Student: What stands out at this site is a proline flanked by two more, in a long loop of the target, a fumarylacetoacetase-like C-terminal domain-containing protein from Sordariaceae.

The target sequence: MPLTQYTETNAPLPVVIIGKRVEIGSAVAEGLLPDIETIHFIQSLEAACAELPHIFAGHAPPEVSLPNNVGTHKYERQSRAVIIGRAFLVEEVEEMRASCAGIAKEPVAWLLNDPSVGPPPLPVDGALPGPEYALKAAVLAREVLAQWLGGDASDGGKVKDQVLFY

The starting minibinder: QREELREELLEELIFIQILFKQLIESRKEQREEFANRKKGKDEEKEKRIMEREFEREYRKLYRIYDDIVEMLEELENQ

How should I read the results?

Tutor: The structures are modeled, so every effect on binding is a prediction too. That proline is the target's P120, and both binder helices touch its loop. Each variant is built on, and compared with, the best design so far.

Student: What does L13->G/E73->D do to the binder?

Tutor: It makes a poorer predicted binder, with no reliable pose. L13 rested on the target's P123, while E73 formed a salt bridge with R21 and touched L128. Glycine removes a side chain and loosens helices, and aspartate has less reach, so either could be responsible.

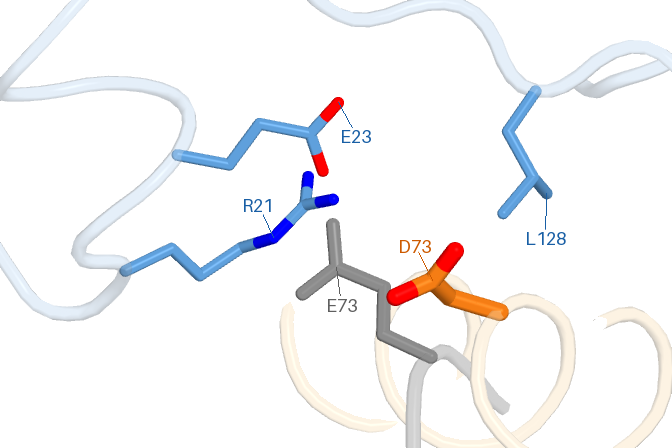
E73->D near the target's R21, E23 and L128, with the old side chain gray, the new one orange and target residues blue. These views use one predicted model apiece and draw its polar contacts as dashes; the text counts only contacts that most of the models share.

Student: And Y65->F/V69->A, on the second helix?

Tutor: Computed binding goes up sharply, and both swaps are carried forward. F65 gives up the tyrosine's hydrogen bond to the target's P121 backbone, but keeps P120 and reaches P129. A69 stays against R21 and trades P129 for L128. Perhaps the smaller residue lets the ring settle among the prolines, though neither swap is tested alone.

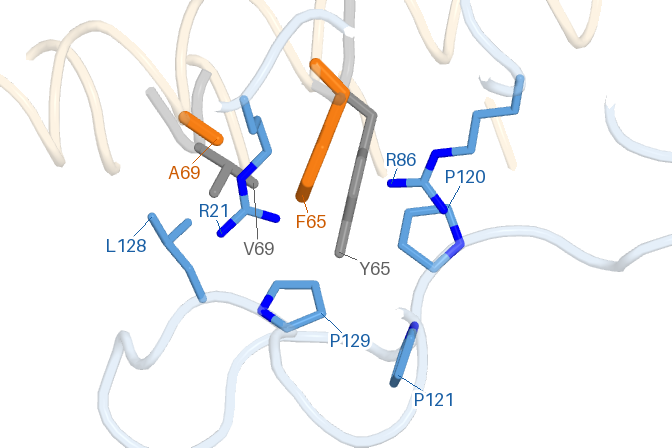
Y65->F/V69->A with the target's R21, P120, P121, L128 and P129.

Student: What about E70->P/E73->F?

Tutor: That variant is far less likely to bind, by the model, and has no convincing placement. E70 hydrogen-bonded to the target's Q43 and the backbone of V22, and E73 paired with R21. Neither replacement can do that, and proline probably disrupts the helix as well.

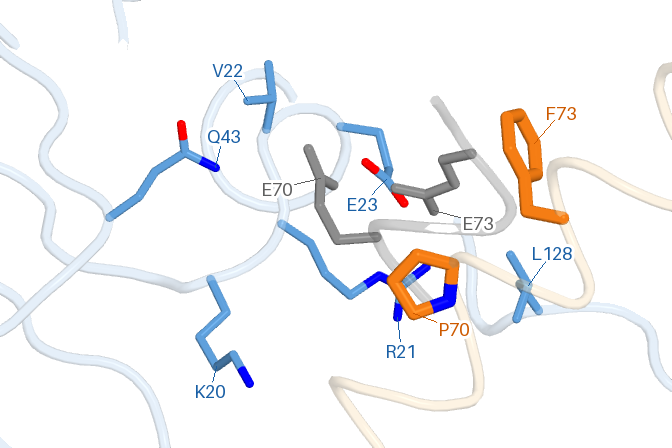
E70->P/E73->F beside the target's R21, V22, E23, Q43 and L128.

Student: How does R56->H fare?

Tutor: It is expected to be a much weaker binder. Histidine still lies against the target's L89, but the salt bridge to E91 disappears, as does a hydrogen bond from the binder's Y62 to the G118 backbone. This position seems to need arginine's reach and positive charge.

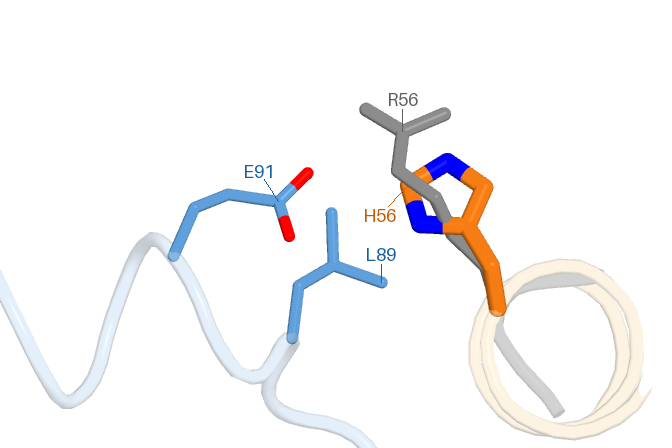
R56->H next to the target's L89 and E91.

Student: What happens with L13->F/F65->R?

Tutor: Computed binding goes down steeply. On the first helix, F13 leans on the target's L128, which leucine only grazed. But R65 merely brushes P120 and P129, where phenylalanine sat snugly, and the binder's F20 loses P119 and P120. A charged side chain probably suits this nonpolar patch poorly, although F13 may share the blame.

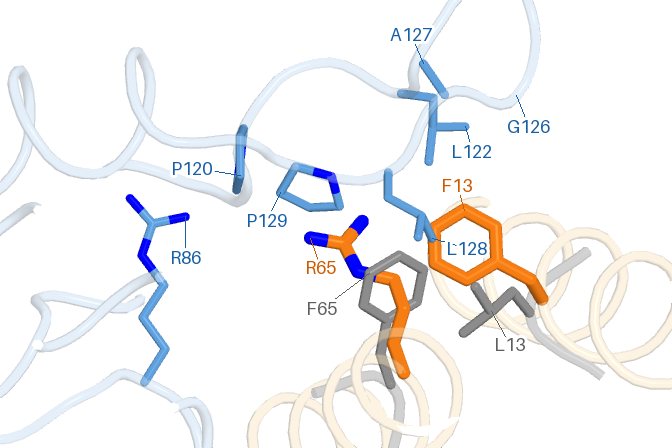
L13->F/F65->R among the target's P120, L122, L128 and P129.

Student: And R59->Y/D66->S?

Tutor: The result is a far poorer predicted binder, without a dependable pose. R59 hydrogen-bonded to the target's backbone at F88 and N113 while lying along L89, L112 and P115. D66 formed a salt bridge with R86. Tyrosine is unlikely to reproduce arginine's spread of hydrogen bonds, and serine has no charge, so both losses may count.

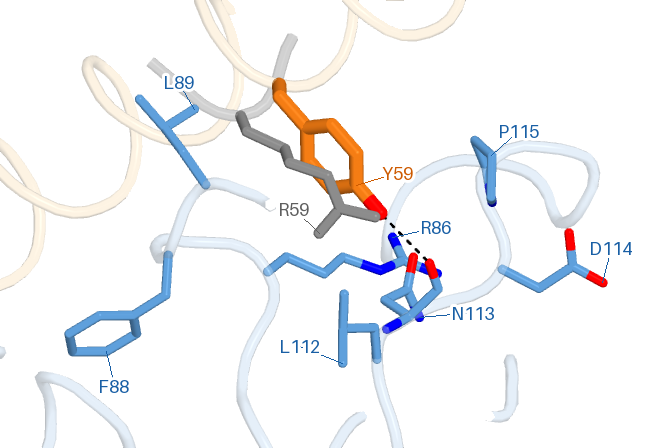
R59->Y with the target's F88, L89, L112, N113 and P115.

Student: What comes of D67->I/E70->S?

Tutor: The design is less likely to bind, by the model. D67 paired with the target's K20, whereas isoleucine finds no lasting contact. S70 hydrogen-bonds to the K20 backbone but gives up V22 and Q43. Removing acids beside the basic K20 and R21 plausibly costs attraction.

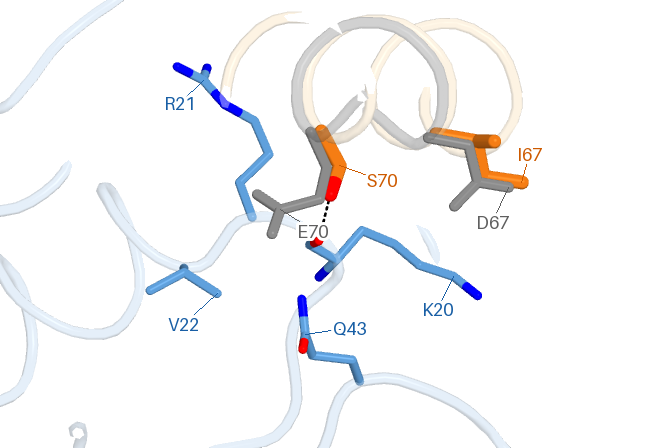
D67->I/E70->S near the target's K20, R21, V22 and Q43.

Student: How about R63->E?

Tutor: Computed binding goes down a long way, and no trustworthy pose remains. R63 hydrogen-bonded to the target's A87 backbone and formed a salt bridge with E92. Glutamate cannot donate that bond and would repel E92, which apparently outweighs any attraction to nearby K20.

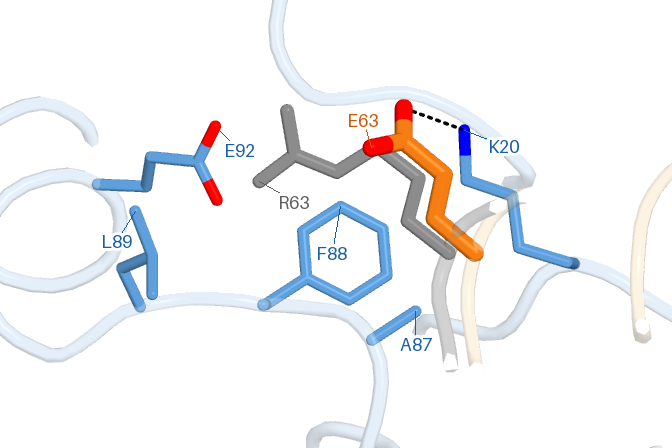
R63->E beside the target's K20, A87 and E92.

Student: What does I24->K do on the first helix?

Tutor: Predicted binding is essentially unchanged, so I24 stays. It touched the target's P119, while lysine makes no persistent contact. That suggests the isoleucine contributes little.

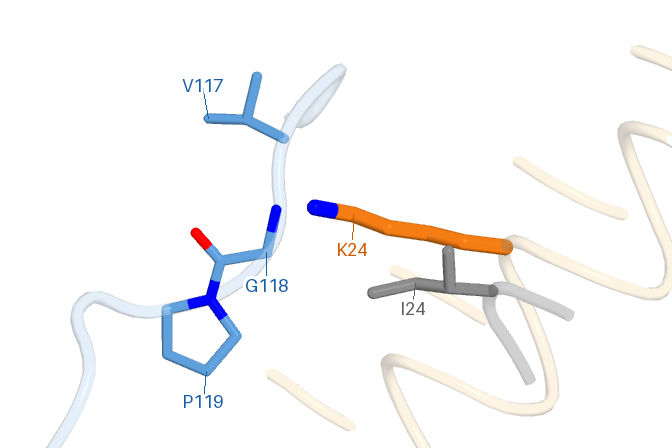
I24->K near the target's V117, G118 and P119.

Student: And L10->W/K60->L?

Tutor: This is expected to be a stronger binder, and it becomes the best design so far. L10 had no regular partner, but tryptophan spreads across the target's P123, G126 and L128. On the second helix, L60 rests against L89, which lysine hardly reached. Both add nonpolar contact, so the credit can't be divided.

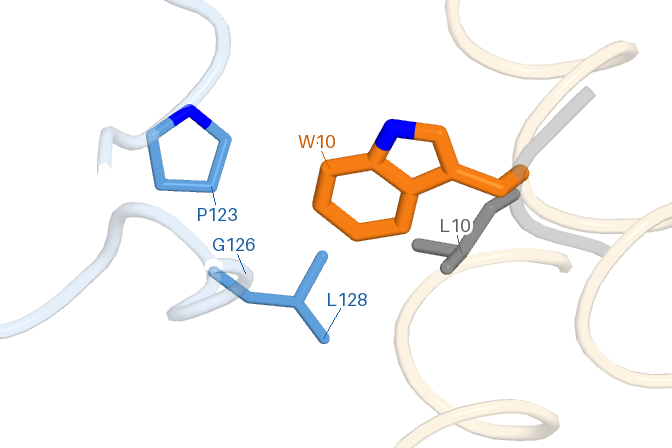
L10->W with the target's P123, G126 and L128.

Student: What about F20->M/R63->S?

Tutor: That gives a poorer predicted binder. Methionine loses the ring's contact with the target's P120. S63 still touches A87 and hydrogen-bonds to K20, but the A87 backbone bond and the E92 salt bridge are gone. The loss is milder than with glutamate at 63, perhaps because serine doesn't repel E92, though M20 clouds the comparison.

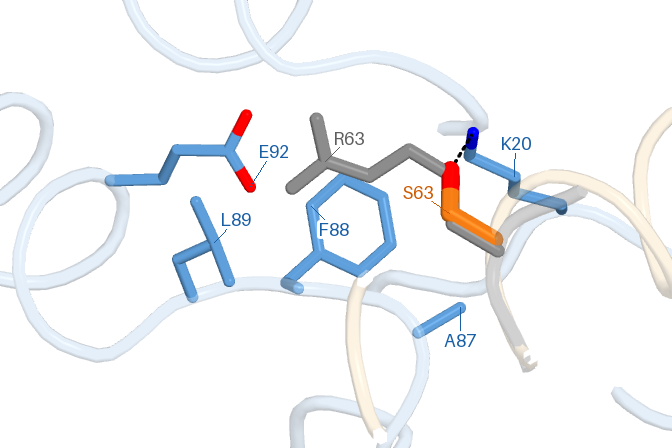
R63->S near the target's K20, A87 and E92.

Student: How does I24->W turn out?

Tutor: Computed binding goes up, and the swap is kept. By now isoleucine has no stable target contact, whereas tryptophan lies along S116, V117, G118 and P119. The binder's L13 and Q17 also gain contacts with the prolines. A broad ring seems to cover a stretch of loop that neither isoleucine nor lysine can.

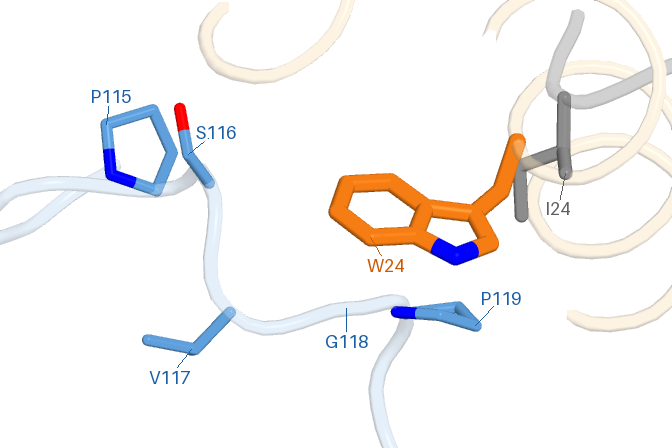
I24->W along the target's S116, V117, G118 and P119.

Student: And R59->E?

Tutor: It is much less likely to bind, by the model, which finds no credible pose. Arginine presumably donates its hydrogen bonds to the backbone oxygens of the target's F88 and N113, and glutamate would face those with a negative charge. This swap comes alone, so it shows how much the prediction depends on R59.

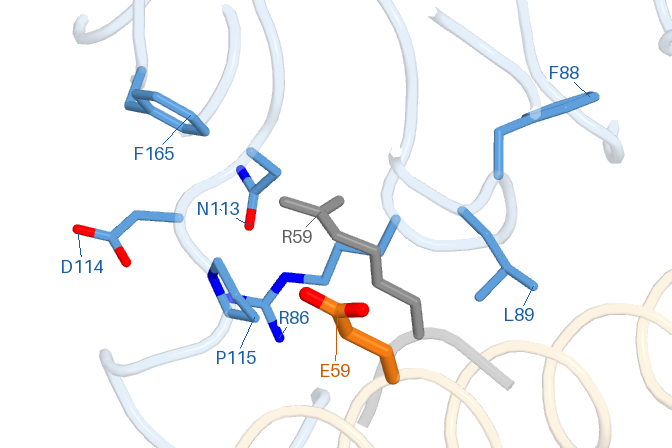
R59->E with the target's F88, L89, N113, D114 and P115.

Student: What happens with F20->L/Y62->A?

Tutor: Computed binding stays about level, and the swaps are not adopted. L20 keeps the target's P119 but loses P120. A62 retains only R86, giving up P115, P119, P120 and the hydrogen bond to G118. New hydrogen bonds from the binder's W24 and R59 to the backbone of S116 and R86, respectively, may compensate, but the contacts don't fully explain it.

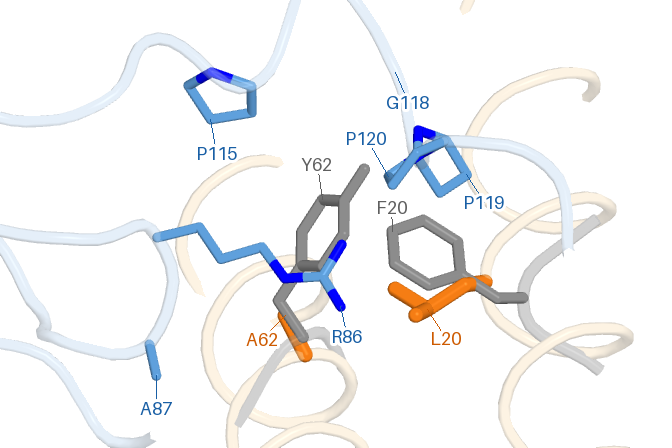
F20->L/Y62->A among the target's R86, P115, G118, P119 and P120.

Student: And K21->D/E70->I?

Tutor: That is expected to be a weaker binder. The binder's K21 lay against the target's P119, and the shorter aspartate has no consistent partner. I70 touches the target's K20 and R21 but cannot hydrogen-bond to V22 or Q43. Every variant replacing E70 fares worse, though always alongside another swap.

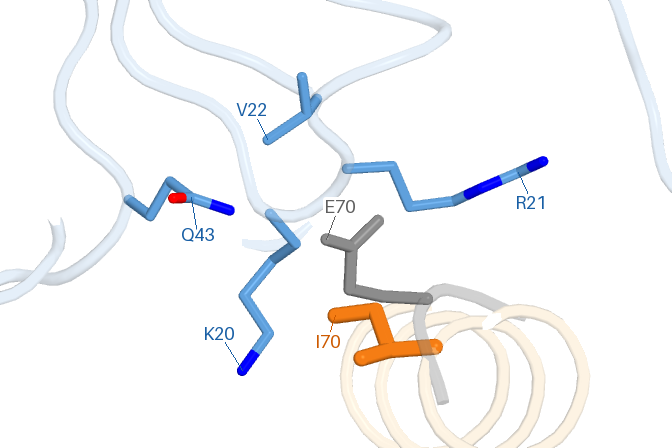
E70->I beside the target's K20, R21, V22 and Q43.

Student: Which design is best overall?

Tutor: The one carrying L10->W/I24->W/K60->L/Y65->F/V69->A. It is a far better predicted binder than the start, with a confidently modeled interface.

Its sequence: QREELREELWEELIFIQILFKQLWESRKEQREEFANRKKGKDEEKEKRIMEREFEREYRLLYRIFDDIAEMLEELENQ

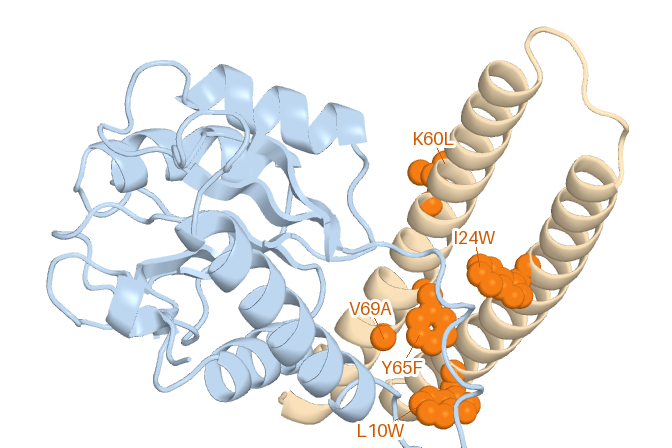
The final complex, with the target pale blue, the binder pale orange and side chains that differ from the start as orange spheres.

Student: So what does this target want from a binder?

Tutor: The predictions favor arginines at binder positions 56, 59 and 63, reaching the target's E91, its F88 and N113 backbone, and E92, respectively. Each has a single swap that sharply lowers computed binding.

Along the proline-rich loop, they favor broad nonpolar rings. W24 has the clearest evidence, while W10 helps in company with L60, and F65 with the small A69. The rings at 20 and 62 appear more negotiable.

They also favor keeping acids at 66, 67, 70 and 73, facing the target's K20, R21 and R86, although that rests on paired swaps. Avoid negative charge at 59 or 63 and histidine at 56, and be wary of a charged residue at 65, or glycine or proline within the helices.